User: What is the target?

Reply: It is a Bacteroidota protein containing an Activator of Hsp90 ATPase homologue 1/2-like C-terminal domain.

User: The binder is a nanobody, numbered sequentially along its chain.

Target: MEAVSFFPKLCTNTSAMTIEKTIEINTAPAKVWRVFTDPAVTKEMGGEYVSGWEPGSSFGWKGPDGNMYSNGVILELIPEQLLKHSLLEVQDPEILLSVITYQLIPHQDATLLAAKEELNYEVTEEQLRDAIEGWEIALRAVKDLAEKI

Starting binder: QVQLQESGGGLVQAGGSLRLSCAASGHTRFIDAMGWFRQAPGKEREFVGAIEWKDGSTSYADSVKDRFTISRDNAKNTVYLEMNNLKPEDTAVYYCAALIPLRSGKLPIFVLYYWGQGTQVTVSS

Folding the sequences together gives this model.
Amino acid sequence: MEAVSFFPKLCTNTSAMTIEKTIEINTAPAKVWRVFTDPAVTKEMGGEYVSGWEPGSSFGWKGPDGNMYSNGVILELIPEQLLKHSLLEVQDPEILLSVITYQLIPHQDATLLAAKEELNYEVTEEQLRDAIEGWEIALRAVKDLAEKI
Amino acid sequence: QVQLQESGGGLVQAGGSLRLSCAASGHTRFIDAMGWFRQAPGKEREFVGAIEWKDGSTSYADSVKDRFTISRDNAKNTVYLEMNNLKPEDTAVYYCAALIPLRSGKLPIFVLYYWGQGTQVTVSS
């Protein structure tokens, strides 16, 4: 029921759309993981994730201005392998906007970082293209930082 | 990738003025805001001010309000910081920042900050 009940919520009144992007990062999964979890690393991107780092805890990005820019809950966490979290509407956290999954897959001496976003609302084709480009930029930023540390 | 280039720093006497510039290049289409931070020796980087790219609204730290003005040139992807009535405590390395929210729709999933290399401002008494 855990995985199955998860998917029915994504398929209610809106078209379910999925964005999937993968990038190869030339370092080990442990270093890639630190780009998500270690505030000493994340400050190079201008902020930090604030979370209790366990399923059910809150999960959000805090910028250098001190503001929270996102709101969500960790759904699944396997250190150095998997981070799955919801993205919730800030003013109404009962509204699920999307579910985001990051997978870290060892690949020789590198890591494949696979990001998936399952949208719980409709977007135009232009909005979808913009979101895909945004993911490419984000994954490139994670790659560049992971390879520097 | 976004790259930021600051210019206009230097040495100025207290009460003087300086104008900093920051030009953005690369994947600039997603820039939502640009702004300025500063870092004095031994201190953490602190917010100075920012401008929203679409509507031009500005915000400032209390310590520089009424002395500093942020403006923009969208055609050149450039933000300016006009600093007036400078004080010795304004001495710092000034960093340009560009804010790129990752969106899949209405709200950002992820917010990226890109940083310039910094330009030194020194205010002598």

Where is the site?

Reply: It spans helices bearing Met45 and Trp135, strands bearing Trp61 and Leu87, and loops bearing Tyr69, Glu89 and Tyr121. All structures and outcomes here are predictions, with no measured affinities behind them.

User: Does Leu107→Ser, in the binder's CDR3, make it a weaker binder?

Reply: No, a far stronger one is predicted, and it becomes the best design so far. The starting binder has no reliable docked position. Ser107 rests against target Leu87 and hydrogen-bonds to the backbone of Leu88 and Val90. Its small hydroxyl probably anchors the loop as leucine cannot.

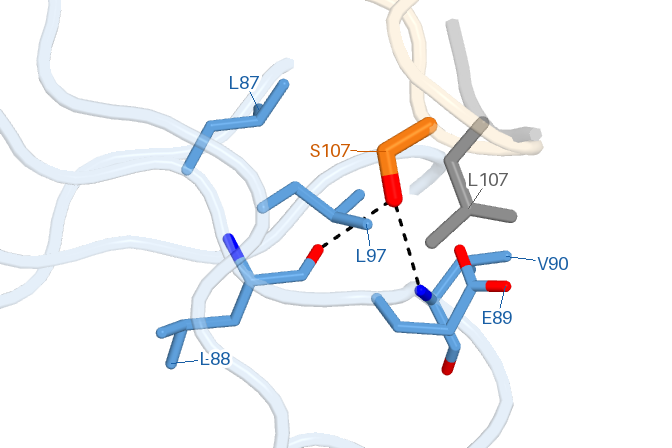
Leu107→Ser near target Leu87, Leu88 and Val90, with the old side chain gray, the new orange and target residues blue. Dashes in these pictures mark polar contacts in a single prediction; the text counts only contacts that most of the models share.

User: If we swap in Val111→Gly and Tyr113→Glu, also in CDR3, does the binder hold on differently?

Reply: Yes, its predicted hold weakens greatly, so both are dropped. Val111 lay against target Trp61, and Tyr113 against Met45, Gly46 and Pro64; now no dependable pose emerges. Lost nonpolar contact may matter, but neither substitution is isolated.

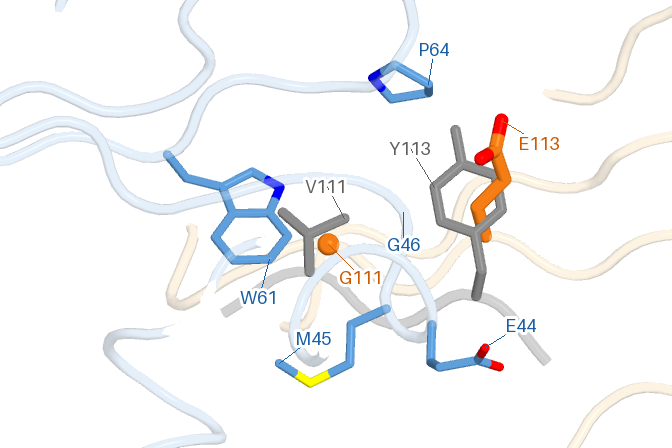
Val111→Gly and Tyr113→Glu near target Met45, Trp61 and Pro64.

User: Could Ala33→Gly in CDR1, Lys54→Ser in CDR2, and Ile100→Leu and Val111→Pro in CDR3 cost some grip?

Reply: Yes, the modelled grip loosens, and none is kept. The first three positions make no lasting contact before or after, and Pro111 still meets target Trp61. However, the pose shifts, separating binder Leu102 from target Trp135 and Ser107 from Leu87. Proline may reshape the loop, though the cause is unresolved.

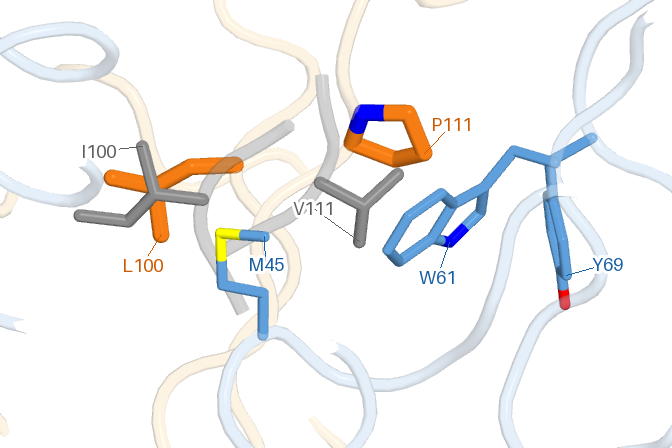
Val111→Pro and Ile100→Leu with target Met45, Trp61 and Tyr69.

User: Do Leu102→Ile, Ser104→Lys, Ser107→Tyr and Val111→Ile, all in CDR3, enhance affinity over the best design so far?

Reply: No, predicted affinity is diminished, and the set is discarded. Lys104 loses serine's hydrogen bonds to target Glu117 and Tyr121, although binder Arg103 picks up these partners. Tyr107 bonds to Glu89 instead of the target backbone. Ile102 trades Trp135 for Ile137, and Ile111 trades Trp61 for Tyr69. Larger side chains may fit the serine positions poorly.

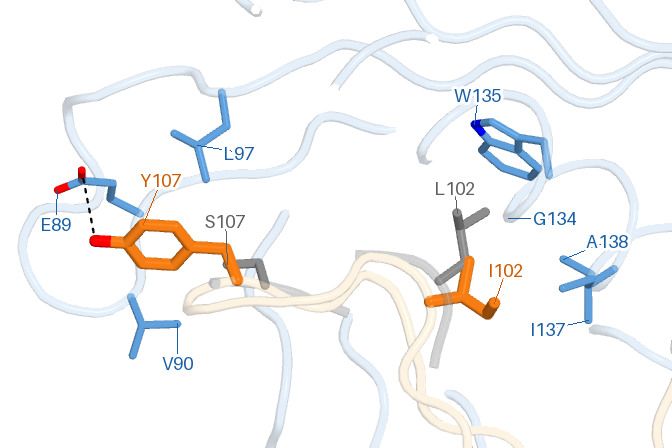
Ser107→Tyr and Leu102→Ile near target Glu89, Leu97, Trp135 and Ile137.

User: Which way does affinity move with Arg29→Lys in CDR1, plus Phe110→Pro, Val111→Ser and Tyr113→Val?

Reply: Sharply downward in the prediction, so these go too. The pose shifts, and Lys29 lacks arginine's salt bridges to target Asp130 and Glu133. Phe110 nestled among Phe36, Met45, Ala138 and Val142, whereas proline sits by Trp61 and Tyr69. Ser111 leaves Trp61, and Val113 loses Pro64 while gaining a backbone bond to Met45. Vacating the hydrophobic patch plausibly contributes.

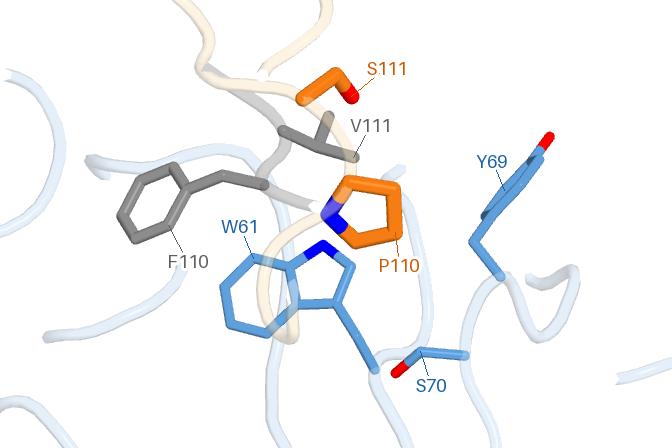
Phe110→Pro and Val111→Ser near target Trp61 and Tyr69, with the old binder laid onto the new pose.

User: Do Pro101→Leu and Lys106→Ser in CDR3 weaken binding?

Reply: No, predicted binding strengthens, making this the best design so far. Lys106 only grazed target Glu89 and Val90, while Ser106 hydrogen-bonds to Glu89. That may outweigh the lost contacts of binder Phe110 with Met45 and Trp115 with Glu44. Position 101 has no stable contact either way, but could still influence loop shape.

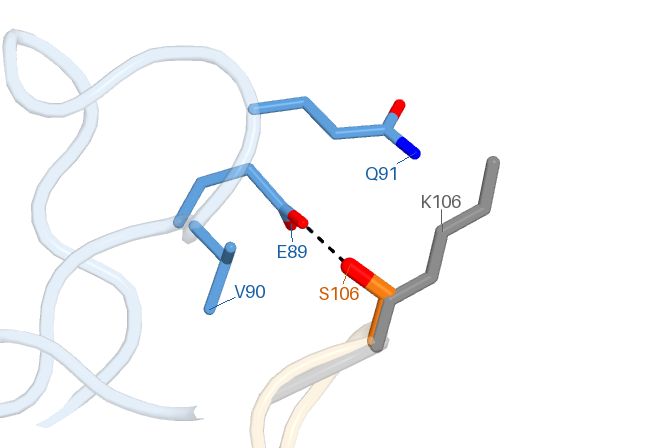
Lys106→Ser beside target Glu89 and Val90.

User: With Arg29→Asn, Leu102→Ile, Ser104→Leu and Ser107→Asn swapped in, does the hold change?

Reply: Yes, the computed hold is far weaker, and all are rejected. Asn29 loses the salt bridges, and Ile102 loses target Trp135. Leu104 gains nonpolar contacts around Leu119 but gives up Glu117, while Asn107 touches Leu97 without serine's backbone bonds. The added packing apparently cannot replace the polar links.

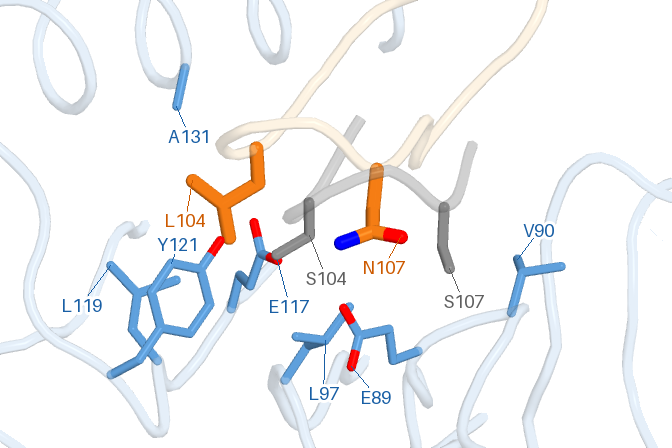
Ser104→Leu and Ser107→Asn near target Leu97, Glu117, Leu119 and Tyr121.

User: Could Pro108→Ile, Phe110→Met, Val111→Tyr and Tyr113→Glu in CDR3 cost grip?

Reply: No, the predicted grip tightens, and this becomes the best design so far. Pro108 simply leaned on target Tyr69 and Ser70; Ile108 hydrogen-bonds to both through its backbone, which, unlike proline's, has an NH to donate. Tyr111 extends from Trp61 to Pro64 and Tyr69. Met110 touches Met45 and Val142, fewer partners than phenylalanine had, and Glu113 keeps Met45 and Gly46. Backbone pairing and aromatic packing are plausible contributors, though neither is isolated.

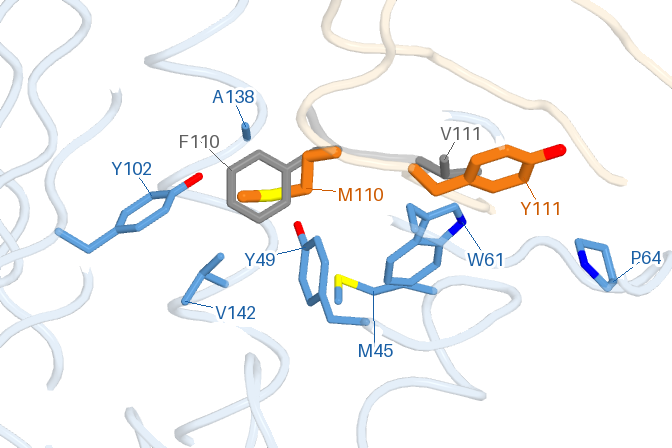
Phe110→Met and Val111→Tyr near target Met45, Trp61, Pro64 and Val142.

User: Does Gly105→Glu in CDR3 enhance affinity?

Reply: No, predicted affinity is comparable, so glycine stays. Glu105 replaces a backbone bond to target Tyr121 with packing against Leu97 and Tyr121, while binder Ser106 and Ser107 lose bonds to Glu89 and Val90. Gains and losses seem to cancel.

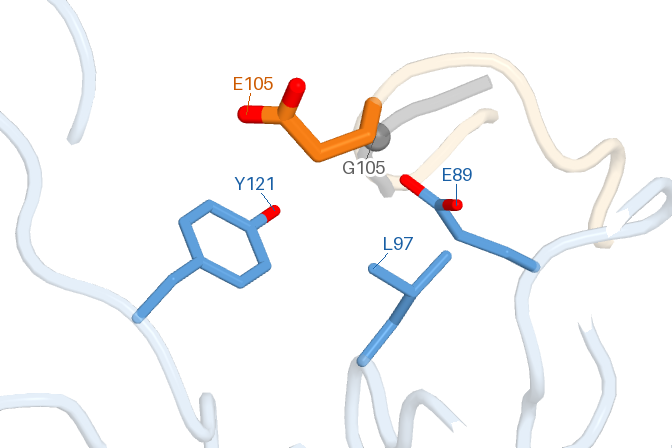
Gly105→Glu near target Glu89, Leu97 and Tyr121.

User: Where does affinity go with Glu113→Ser?

Reply: It stays about level in the prediction, and Glu113 remains. Serine keeps target Met45 and bonds to its backbone but leaves Gly46, while binder Met110 trades Val142 for Trp61. The charge at 113 therefore seems dispensable.

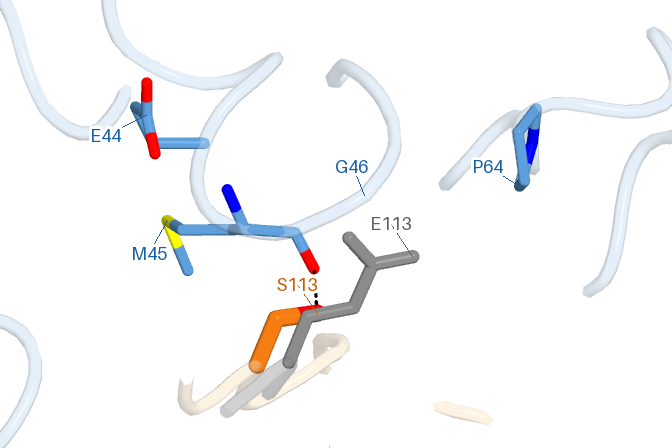
Glu113→Ser beside target Met45 and Gly46.

User: Do Arg29→Lys, Ile108→Val, Met110→Phe and Tyr111→Gly make a weaker binder?

Reply: Yes, weaker by prediction, so they are not retained. Lys29 preserves the salt bridges this time, Val108 preserves the backbone bonds, and Phe110 adds target Ala138. Gly111, though, merely brushes Met45 and Trp61, where tyrosine covered Trp61, Pro64 and Tyr69. The missing ring is a likely cause, alongside binder Leu112 slipping off Ile137 and Ala138.

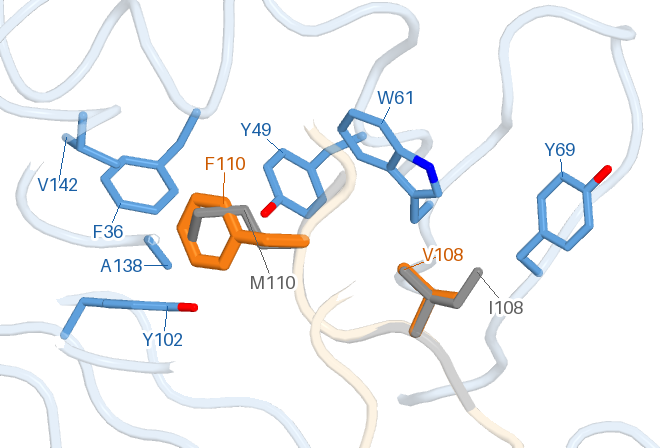
Met110→Phe and Ile108→Val near target Trp61, Tyr69, Ala138 and Val142.

User: If we swap in Leu102→Arg and Gly105→Asp, is the hold any different?

Reply: Yes, the modelled binder loses hold, and both are dropped. Arg102 gains a salt bridge to target Glu117 but abandons Trp135. Asp105 keeps the Tyr121 bond yet puts negative charge near Glu89, and binder residues 106 to 108 lose hydrogen bonds. Repulsion or lost packing could be responsible.

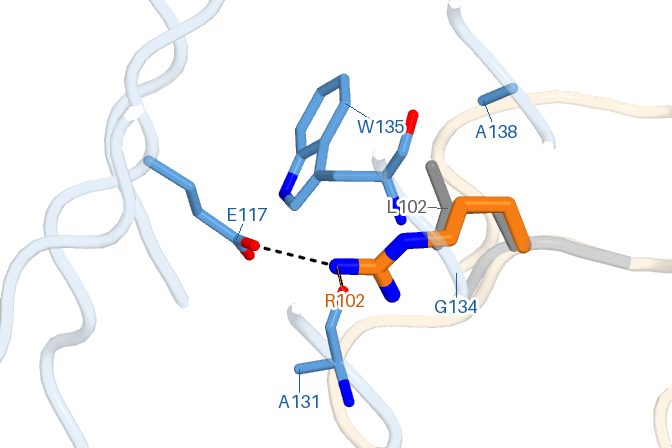
Leu102→Arg near target Glu117, Ala131 and Trp135.

User: Could Ser107→Val cost some grip?

Reply: Yes, the predicted grip loosens greatly, so serine stays. Valine contacts target Ser70, Leu87, Val90 and Leu97, but has no hydroxyl for the backbone of Leu88 and Val90. Binder Ser106 and Ile108 also lose bonds to Glu89 and Ser70. As a lone substitution, it suggests that a small hydrogen-bonding side chain matters more here than extra packing.

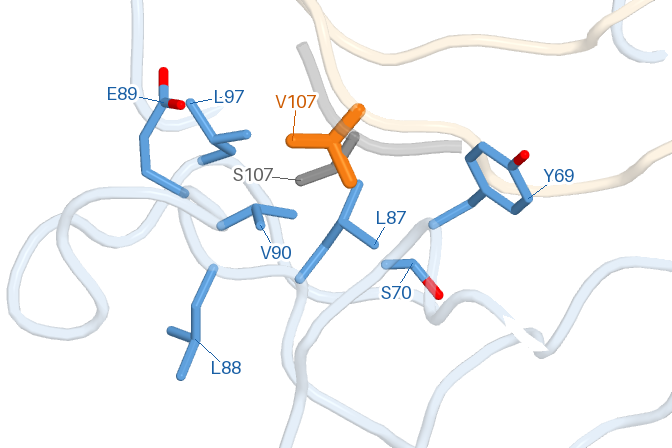
Ser107→Val among target Ser70, Leu87, Leu88, Val90 and Leu97.

User: Do Arg29→Asn and, in CDR3, Ile109→Arg enhance affinity?

Reply: No, predicted affinity is greatly diminished, and neither is kept. No trustworthy pose remains. Ile109 sat against target Leu87, Ile100 and Trp135, hydrophobic surroundings that probably resist a charge. Asparagine also cannot form Arg29's salt bridges, so either substitution could be responsible.

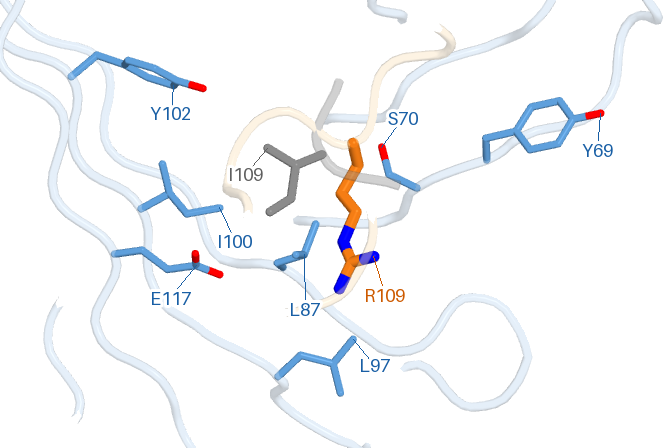
Ile109→Arg near target Leu87, Ile100 and Tyr102.

User: Which direction does affinity take with the binder's Ile100→Asn and Ser106→Pro?

Reply: Steeply downward, as computed, so both are rejected. Position 100 loses only a glancing contact with target Ile137. Pro106 lies against Glu89 and Leu97 but lacks serine's side-chain and backbone bonds to Glu89, and binder Ser107 loses its bond to Val90. Proline may disrupt this network, having neither hydroxyl nor backbone NH.

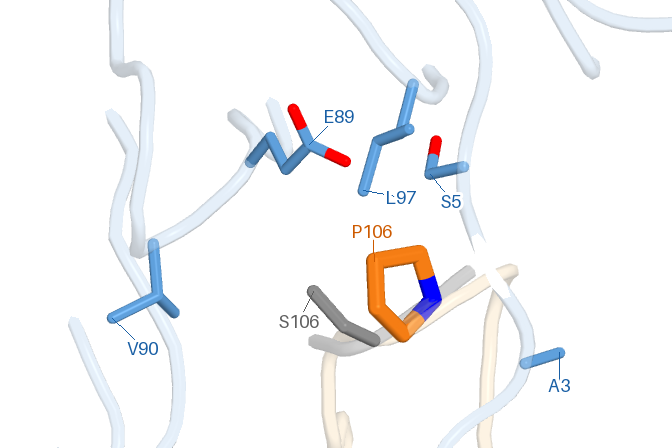
Ser106→Pro near target Glu89, Val90 and Leu97.

User: Do His27→Asn in CDR1, with Ser106→Lys, Ile108→Met and Leu112→Gln, weaken binding?

Reply: Yes, predicted binding is far weaker, and none carries forward. Asn27 keeps target Ile137 but loses Glu133. Lys106 gives up the Glu89 bonds for contact with Leu97 and Tyr121, and Met108 touches Tyr69 without backbone pairing. Polar Gln112 only skims the helix where leucine met Ile137 and Ala138. These losses probably add up.

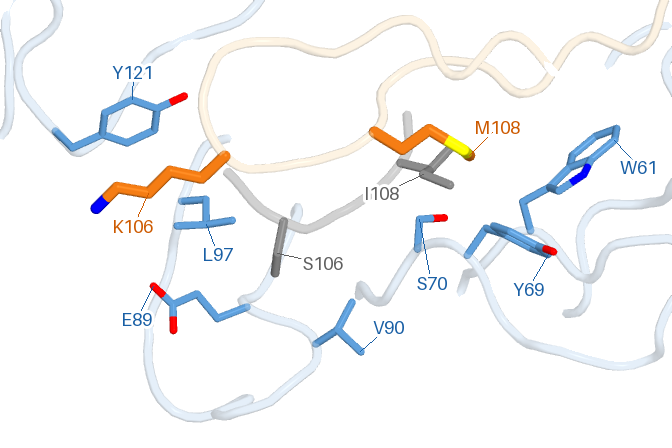
Ile108→Met and Ser106→Lys near target Tyr69, Ser70, Glu89 and Leu97.

User: Which design is best overall?

Reply: The one combining Ser107 with Leu101, Ser106, Ile108, Met110, Tyr111 and Glu113. It has a confidently modelled interface and is predicted to bind far better than the start.

Final binder: QVQLQESGGGLVQAGGSLRLSCAASGHTRFIDAMGWFRQAPGKEREFVGAIEWKDGSTSYADSVKDRFTISRDNAKNTVYLEMNNLKPEDTAVYYCAALILLRSGSSIIMYLEYWGQGTQVTVSS

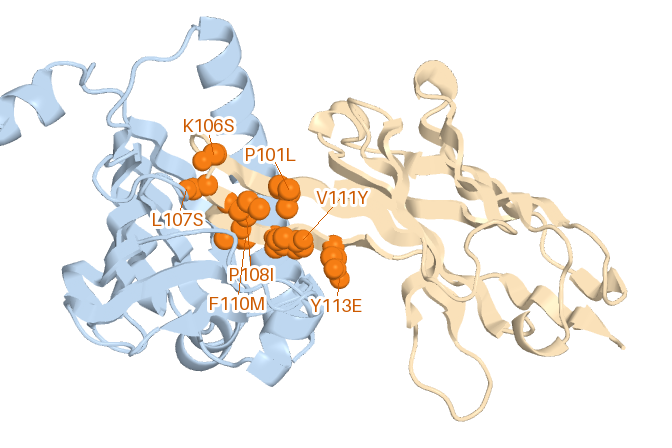
The whole final complex, target pale blue and binder pale orange, with side chains that differ from the start as orange spheres.

User: What does this target want from a binder?

Reply: The predictions favor a CDR3 with small polar residues followed by a hydrophobic stretch. Ser107, bonding to the backbone of target Leu88 and Val90, has the clearest support. Other preferences come from grouped substitutions and are less certain: Ser104 for target Glu117 and Tyr121, Ser106 for Glu89, and a residue at 108 whose backbone pairs with Tyr69 and Ser70.

They also favor nonpolar binder side chains at 102 and 109 against target Trp135, at 110 against Met45 and Val142, and at 112 against Ile137, with tyrosine at 111 over Trp61. In CDR1, a positive charge at 29 suits target Asp130 and Glu133. Position 113 accepts glutamate or serine, and 105 tolerates glutamate.

The predictions argue against larger or hydrophobic replacements for the serines at 104, 106 and 107, proline at 106 or 110, glycine at 111, and charged or polar side chains at 102, 109 and 112.